# Fitting a nanobody to a glutaredoxin, mutation by mutation

A protein surface where a helix lies beside a strand poses an awkward chemical problem. Its charged side chains and exposed backbone are well served by water, and a binder must pay for displacing that water with well-placed polar partners and close nonpolar contact. The target here was a glutaredoxin from Betaproteobacteria, and the binder was a nanobody (VHH).

Target sequence: MTALPGRHLTLYSRAWCHLCEQMRDALEPLMREFGATLEVIDVDADPALVALYDELVPVLVCEGVELCHYRLDAERVRAALVRPRA

Starting nanobody: QVQLQESGGGLVAAGGSLRLSCAASGNIIRIIEDGWYRQAPGKERELVASIASDGTTTYADSVKGRFTISRDNAKNTVYLAMASLKPEDTAVYYCAAFILRRSRRNPSILIYRMYWGQGTQVTVSS

Folding the sequences together gives this model.
Amino acid sequence: MTALPGRHLTLYSRAWCHLCEQMRDALEPLMREFGATLEVIDVDADPALVALYDELVPVLVCEGVELCHYRLDAERVRAALVRPRA
Amino acid sequence: QVQLQESGGGLVAAGGSLRLSCAASGNIIRIIEDGWYRQAPGKERELVASIASDGTTTYADSVKGRFTISRDNAKNTVYLAMASLKPEDTAVYYCAAFILRRSRRNPSILIYRMYWGQGTQVTVSS
């Protein structure tokens, strides 16, 4: 059997953000464990993202649904990573 | 594009040794973890050995004491030294790496993803 398709998470983040670095660090082992893909997006590169997320970063999203912001919620993230993709 | 290229496979007599290499190339910021997996005919792909960026290693029970994973960070290359080979080690061996890279289309996006090589055959004759 070849590798199973992984889940996809998006982290909205910015430079010089201590909470953002902490969430990225906490996510690495989870993404590795589940073979998932994580995209990390710099909100300051897009004014529409600044308008949405400026006071919320870091924000972790799966399939359009926020899993957590500021601090990692490992229980919610694990739950999202084991669910079948819609 | 990230590419993983395995080398070093082949035919070897039981009790012999082989050293597999896997070179990673392309747009890579950091390799977070490297691993070797294998798949014998009719079986599922299984982890053989892994090495994290902090040097932590993991081995399948079936290869402990016989196989050693190591890494040359300067070359982005991971190695699997296989000793005391047995016929049951016969399989296609795949390199895998969990990699942080920058999106080519949108440089403000960073991507963490597992990448796989195409595999190299190891055959151990009795």
């Amino acid at each position: 059997m070849t590798a199973l398709p992984g889940r996809h998470l998006t982290l909205y983040s910015r430079a010089w953000c201590h909470l953002c670095e902490q969430m990225r660090d906490a996510l690495e082992p989870l993404m590795r464990e589940f073979g998932a893909t994580l995209e990390v997006i710099d909100v300051d590169a897009d004014p529409a993202l600044v308008a949405l997320y400026d006071e919320l970063v870091p924000v972790l999203v799966c399939e359009g649904v926020e899993l957590c912001h500021y601090r990692l919620d490992a229980e919610r993230v694990r739950a999202a990573l084991v669910r079948p993709r819609a | 594009q990230v590419q993983l290229q395995e080398s070093g496979g082949g035919l070897v007599a039981a009790g012999g040794s082989l050293r597999l290499s896997c070179a990673a190339s392309g747009n890579i910021i950091r390799i977070i973890e490297d691993g070797w997996y294998r798949q014998a005919p009719g079986k599922e792909r299984e982890l053989v050995a892994s090495i994290a960026s902090d040097g932590t290693t993991t081995y399948a029970d079936s290869v402990k004491g016989r196989f050693t994973i190591s890494r040359d960070n300067a070359k982005n290359t991971v190695y699997l030294a296989m000793a005391s080979l047995k016929p049951e080690d016969t399989a296609v061996y795949y390199c895998a790496a969990f990699i942080l890279r920058r999106s080519r289309r949108n440089p403000s996006i960073l991507i963490y993803r597992m990448y796989w090589g195409q595999g190299t055959q190891v055959t151990v004759s009795s």

Every structure and binding outcome below is a computed prediction, with no experimental affinity data behind it. Each design added mutations to the best design so far and was compared with it. Residues are numbered sequentially along each chain, not by an antibody scheme, and they belong to the binder unless labelled as the target's.

## Design 1: E33Y and I109L

E33Y replaced an acid in CDR1 with an aromatic residue, and I109L shifted a side-chain branch in CDR3. The starting nanobody had no reliable placement on the target, so neither old residue had known contacts. The binder bearing both mutations was predicted to engage the target less tightly than the start did. It also lacked a dependable pose, leaving no contacts to explain the result, and the start was retained.

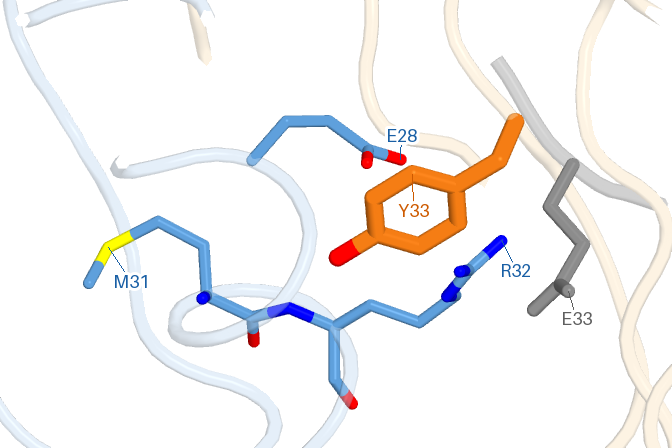
E33Y near target E28, M31 and R32, with the old side chain gray, the new one orange and target residues blue. In every panel, a dashed line is a polar contact in that particular model; the text counts only contacts that most of the models share.

## Design 2: I109T

I109T turned the CDR3 isoleucine, whose contacts were still unknown, into a smaller residue with a hydroxyl group. The model suggested that this left affinity much higher than before. A credible complex emerged, with T109 resting against target E39 in the strand. Threonine keeps the beta branching that suits an extended backbone, and its polarity may make it a better neighbor for a carboxylate. I109T was carried forward.

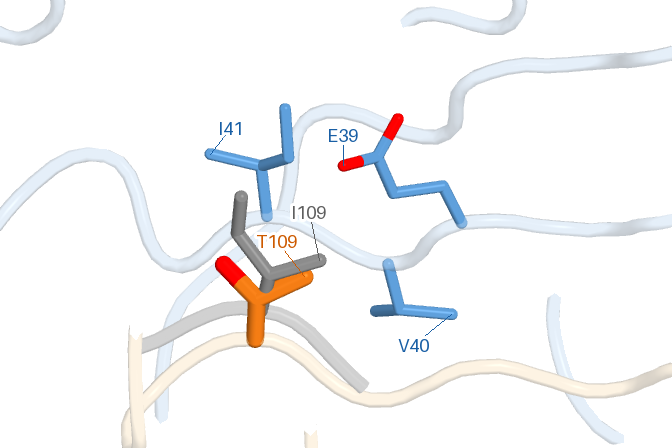
I109T beside target E39, V40 and I41.

## Design 3: D34E

D34E lengthened a CDR1 acid that had no persistent contact with the target. Carrying it, the modelled complex appeared about as stable as the best design so far. E34 found no lasting partner either, so the extra reach probably had nothing to act on. D34 stayed.

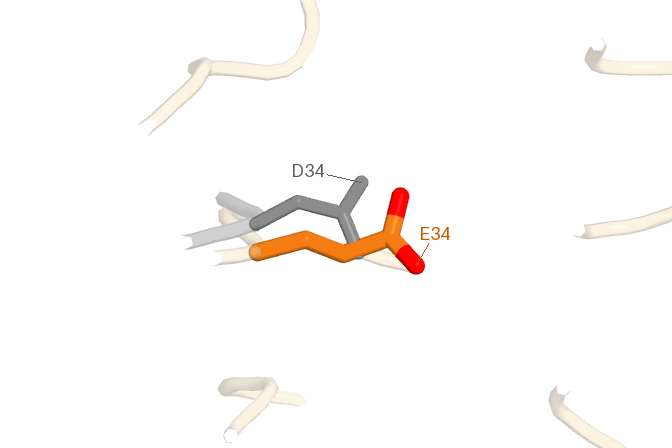
D34E, with no target residue close enough to be drawn.

## Design 4: I32L and T109I

I32L reshaped a CDR1 residue that lay against target E28 in the helix, while T109I restored isoleucine beside target E39. In the computational screen, the pair was predicted to weaken binding greatly. L32 still touched target E28, I109 reached target I41 as well as E39, and Y112 gained a hydrogen bond to target E28. More contacts thus did not mean a better design. Design 2 cast suspicion on losing the threonine, though I32L may have contributed. Neither mutation was kept.

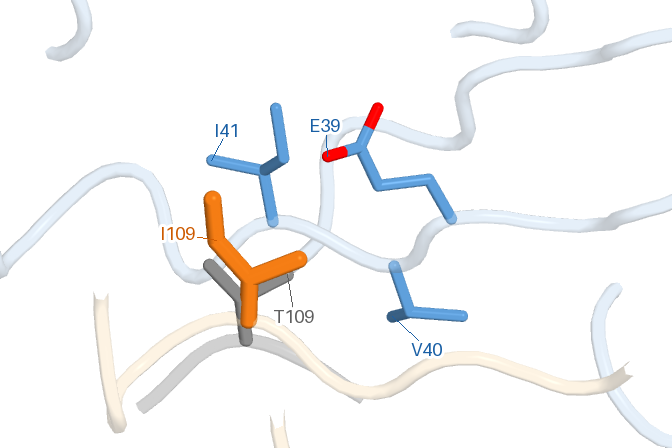
T109I beside target E39, V40 and I41.

## Design 5: I32F

I32F put an aromatic ring in place of the isoleucine that contacted target E28. In this variant, the binder's predicted hold on the target was stronger. F32 leaned on the same glutamate, while R30 lost its salt bridge to it. A flat, nonpolar ring may cover the glutamate's hydrocarbon stem well enough to outweigh an exposed ion pair. I32F joined I109T in the best design so far.

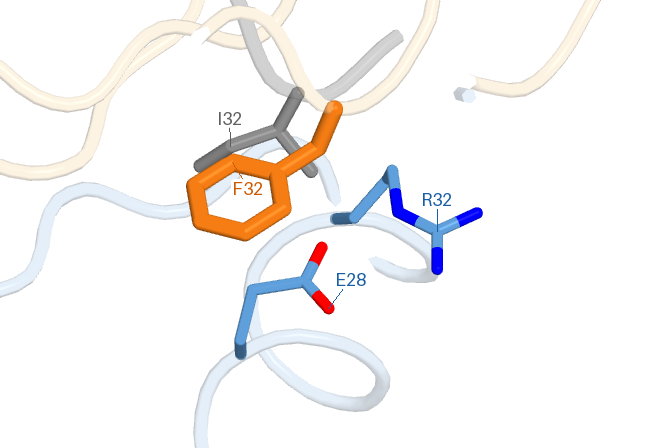
I32F next to target E28 and R32.

## Design 6: R104E and R113G

In CDR3, R104E reversed a charge that had no regular target partner, and R113G removed a side chain that lay against target T37. The binder bearing both was predicted to engage the target more tightly than the best design so far. E104 stayed clear of the target, G113 only grazed target A36 and T37, and M114 gained contact with target G35. Shedding the arginine's bulk may have let the loop settle, or the lower positive charge may have helped. The effects could not be separated, and both mutations were carried forward.

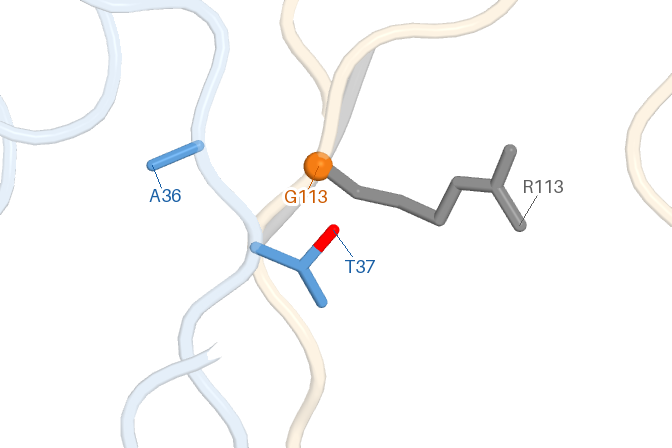
R113G near target A36 and T37.

## Design 7: F32Y

F32Y added a hydroxyl to the ring resting on target E28. The model suggested that this left affinity lower than before. Y32 kept that contact but showed no hydrogen bond to the target, and M114 lost touch with target G35. The hydroxyl may have taken up room without earning a polar partner. F32 remained.

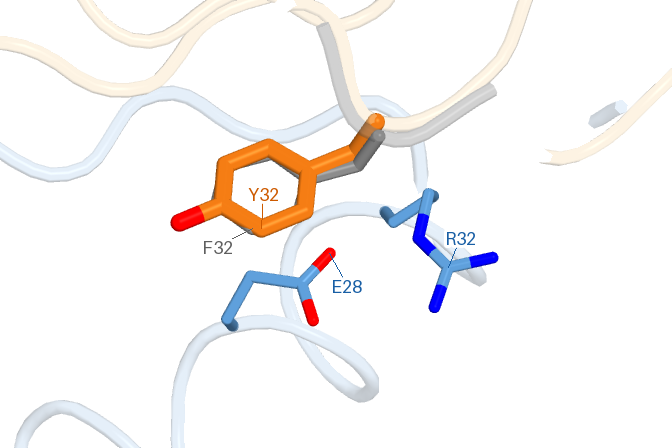
F32Y next to target E28 and R32.

## Design 8: T109I and Y112F

T109I replaced the threonine against target E39, and Y112F removed a hydroxyl from CDR3. Y112 had hydrogen-bonded to target R24, nestled against target R24, E28, L38 and V40, and paired its backbone with that of target L38. Carrying both mutations, the modelled complex appeared far less stable than the best design so far, and the binder could no longer be placed reliably. Losing the bond to target R24 may have hurt, but isoleucine at 109 was already suspect, so the hydroxyl's own value remained uncertain. Both were discarded.

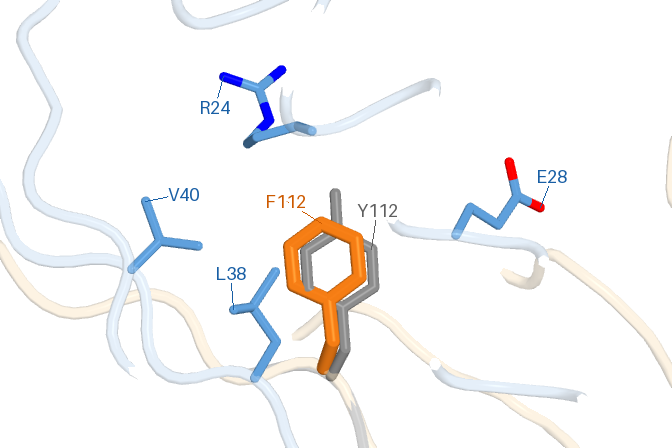
Y112F among target R24, E28, L38 and V40.

## Design 9: F98I and L110S

F98I removed a CDR3 ring that sat against target M31 and R32. L110S put a small polar side chain on a residue whose backbone hydrogen-bonded to that of target V40. Together they were predicted to weaken binding sharply, and no trustworthy pose remained. Contacts with both the helix and the strand may have been disturbed, though the blame could not be divided. Neither mutation was adopted.

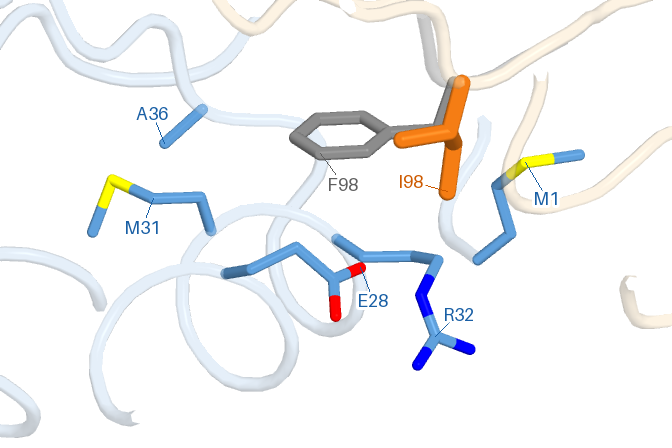
F98I, with the variant laid onto the earlier design's pose, near target E28, M31 and R32.

## Design 10: F98N

F98N swapped the ring against target M31 and R32 for a small amide. In this variant, the binder's predicted hold was much weaker. N98 touched target R32 but not M31, and Y112 lost its hydrogen bond to target R24 and its packing with target R24 and V40. New contacts did not compensate: R30 formed a salt bridge with target D25, L100 met target R24, and L110 met target V40. The ring probably both covered the methionine and helped position the rest of CDR3. F98 stayed.

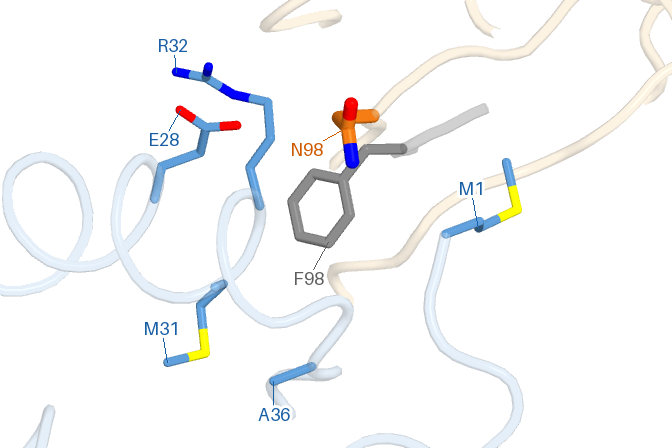
F98N near target E28, M31 and R32.

## Design 11: E33D and L110M

E33D shortened the acid that lay against target R32 and formed a salt bridge with it. L110M placed a more flexible side chain on the residue backbone-bonded to target V40. The binder bearing both was predicted to engage the target far less tightly than the best design so far. All those interactions survived, and M110 added packing with target V40, but M114 lost target G35. These small shifts did not readily explain so large a drop or identify the mutation responsible. Both were dropped.

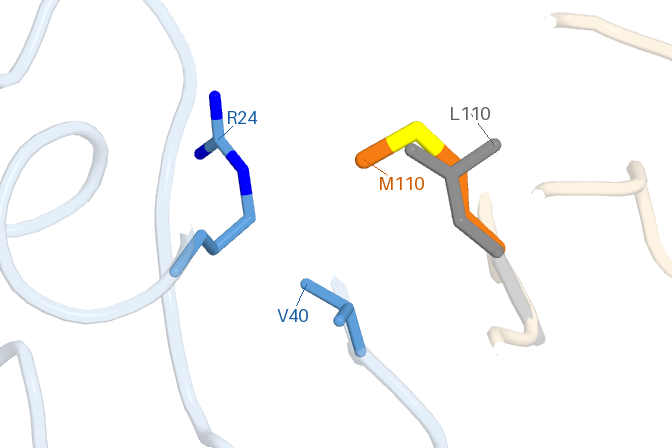
L110M near target R24 and V40.

## Design 12: R105H

R105H exchanged a CDR3 arginine with no lasting target contact for a shorter, mostly neutral residue. The model suggested that affinity stayed about where it was. H105 made no stable contact either, so this position probably contributed little to the interface. R105 was retained.

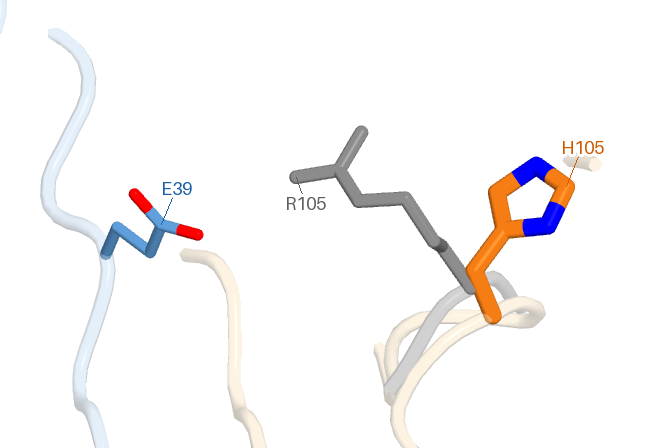
R105H with target E39.

## Design 13: A96F and S108I

A96F enlarged a residue at the base of CDR3 that had no consistent target contact. S108I enlarged one that only brushed target V40, D42 and A45. Carrying both, the modelled complex appeared much less stable than the best design so far. F96 gained no partner and I108 brushed the same residues, so the contacts offered no explanation. Crowding within the nanobody, or a nonpolar group near target D42, might have been responsible. Neither mutation was kept.

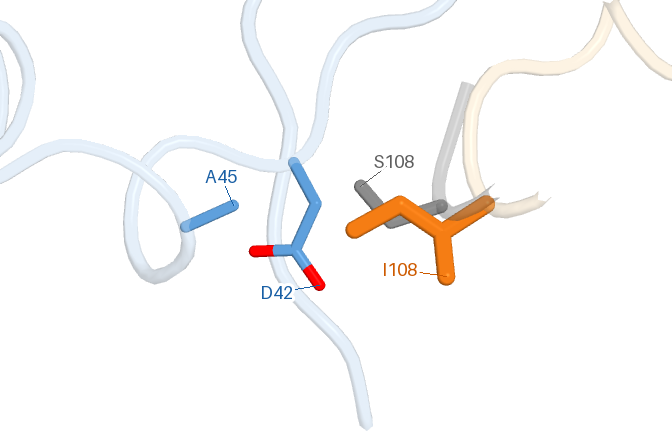
S108I near target D42 and A45.

## Design 14: L110F

L110F put a ring on the residue whose backbone bonded to target V40. It was predicted to weaken binding greatly, and the complex lost its well-defined pose. Although that bond used only main-chain atoms, the side chain evidently mattered. With serine and methionine also appearing in poorer designs, albeit alongside other mutations, leucine's size and shape may be what lets the backbones meet comfortably. L110 stayed.

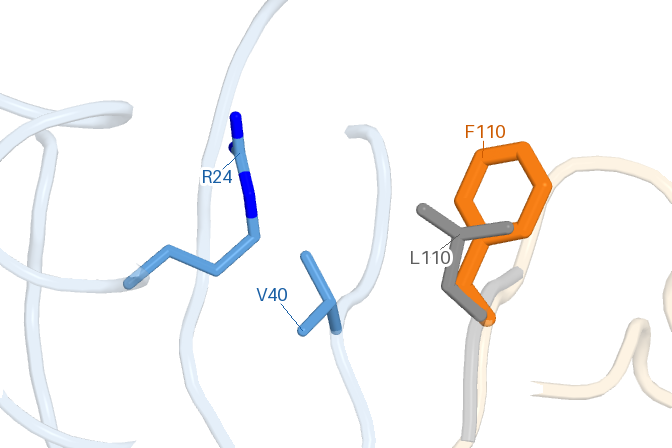
L110F near target R24 and V40.

## Design 15: I111S

I111S made a small polar residue of a CDR3 isoleucine that only skimmed target T37 and L38. In this variant, the binder's predicted hold was much weaker. S111 skimmed those residues and target E39, while M114 lost contact with target G35. Such light contacts hardly explained the loss. Isoleucine favors extended backbones, so it may have braced the segment between L110 and Y112. It was retained.

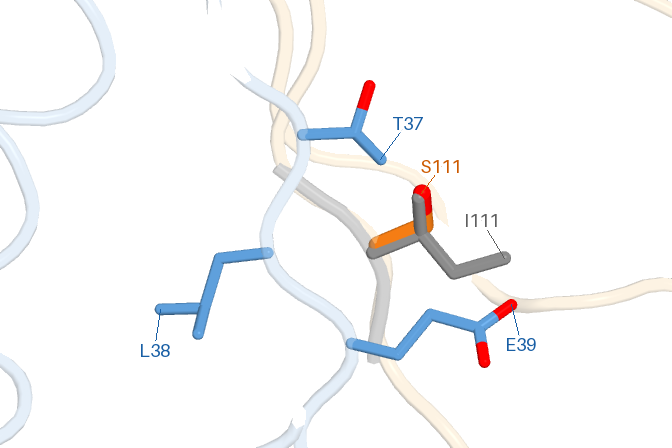
I111S beside target T37, L38 and E39.

## Design 16: A96M

A96M introduced a long, flexible side chain where alanine had no enduring target contact. The binder bearing it was predicted to engage the target about as tightly as the best design so far. M96 made no steady contact either. The position apparently had some spare room, although that did not show whether the rigid ring in design 13 could fit. A96 remained.

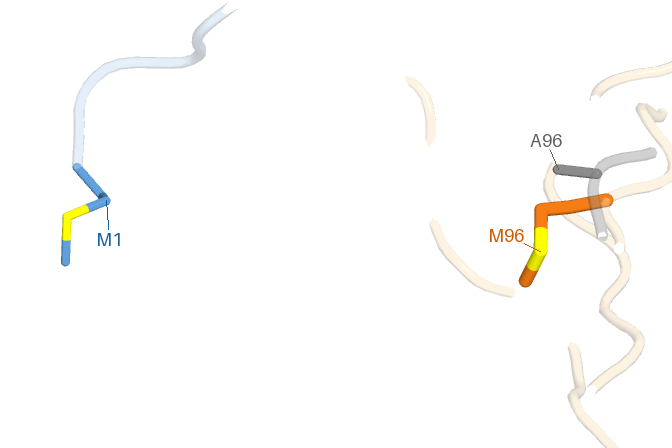
A96M with target M1.

## Design 17: F32I and M114Y

F32I returned isoleucine to the position against target E28, and M114Y replaced the CDR3 methionine touching target G35. The model suggested that the pair left affinity lower than before. I32 still met target E28, while Y114 contacted target R32 and G35 and hydrogen-bonded to the backbone of target R32. Target E28 gained a salt bridge from R30 and a hydrogen bond from Y112, but E33 lost its salt bridge to target R32. Undoing design 5 could account for the decline, so M114Y could not be judged alone. Neither was adopted.

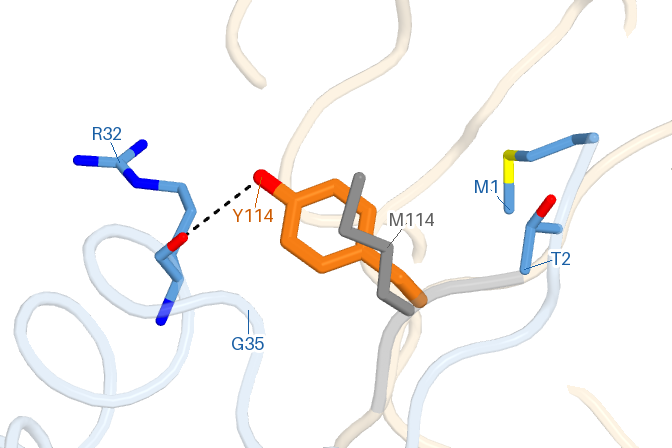
M114Y near target M1, T2, R32 and G35.

## Design 18: Y112L

Y112L replaced the tyrosine that hydrogen-bonded to target R24, contacted target R24, E28, L38 and V40, and paired backbones with target L38. Carrying it, the modelled complex appeared less stable than the best design so far. L112 kept the backbone bond and touched target E28, M31 and L38, but no longer reached target R24 or V40. L110 picked up side-chain contact with target V40, and M114 lost target G35. Leucine seemed to fill part of the space while lacking tyrosine's reach and polar tip. Y112 stayed.

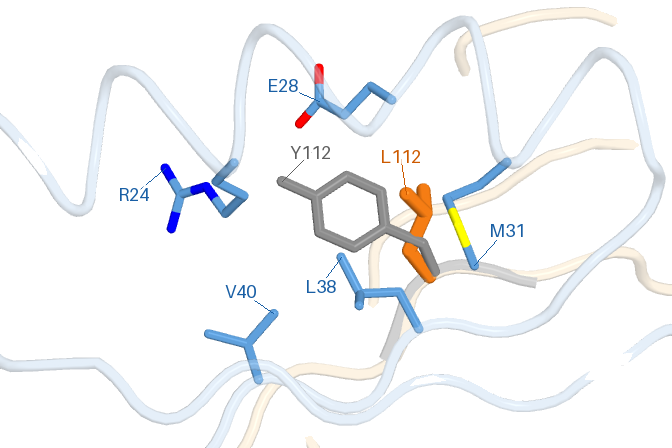
Y112L among target R24, E28, M31, L38 and V40.

## The final design and what the target wants

The best overall was design 6, carrying I32F, R104E, I109T and R113G. It was predicted to bind far better than the start, with a confidently modelled interface.

Final nanobody: QVQLQESGGGLVAAGGSLRLSCAASGNIIRIFEDGWYRQAPGKERELVASIASDGTTTYADSVKGRFTISRDNAKNTVYLAMASLKPEDTAVYYCAAFILRRSERNPSTLIYGMYWGQGTQVTVSS

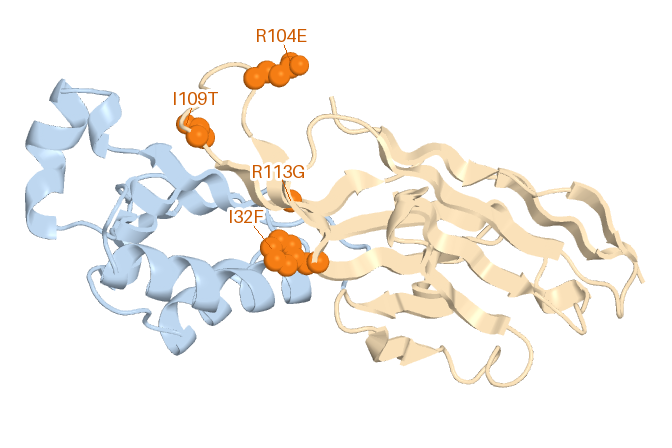
The whole final complex, with the target pale blue, the binder pale orange and side chains that differ from the start as orange spheres.

Along the target's strand, the predictions favored a CDR3 segment that paired backbones with it, L110 with target V40 and Y112 with target L38. They favored small, polar threonine at 109 beside target E39, leucine at 110 and isoleucine at 111. Tyrosine at 112 linked strand to helix, offering both a broad ring and a hydrogen bond to target R24.

On the helix, they favored phenylalanine at 32 against target E28 and at 98 against target M31 and R32. E33 supplied a salt bridge to target R32, and M114 touched target G35, though neither was mutated alone. Glycine at 113 and glutamate at 104 were supported only as a pair, while the changes tried singly at 34, 96 and 105 made little difference.

The predictions argued against isoleucine at 109, tyrosine at 32, a ring at 110, leucine at 112 and small polar residues at 98 or 111. They also warned against chasing contacts for their own sake, since several designs gained hydrogen bonds or salt bridges and were still expected to bind more weakly.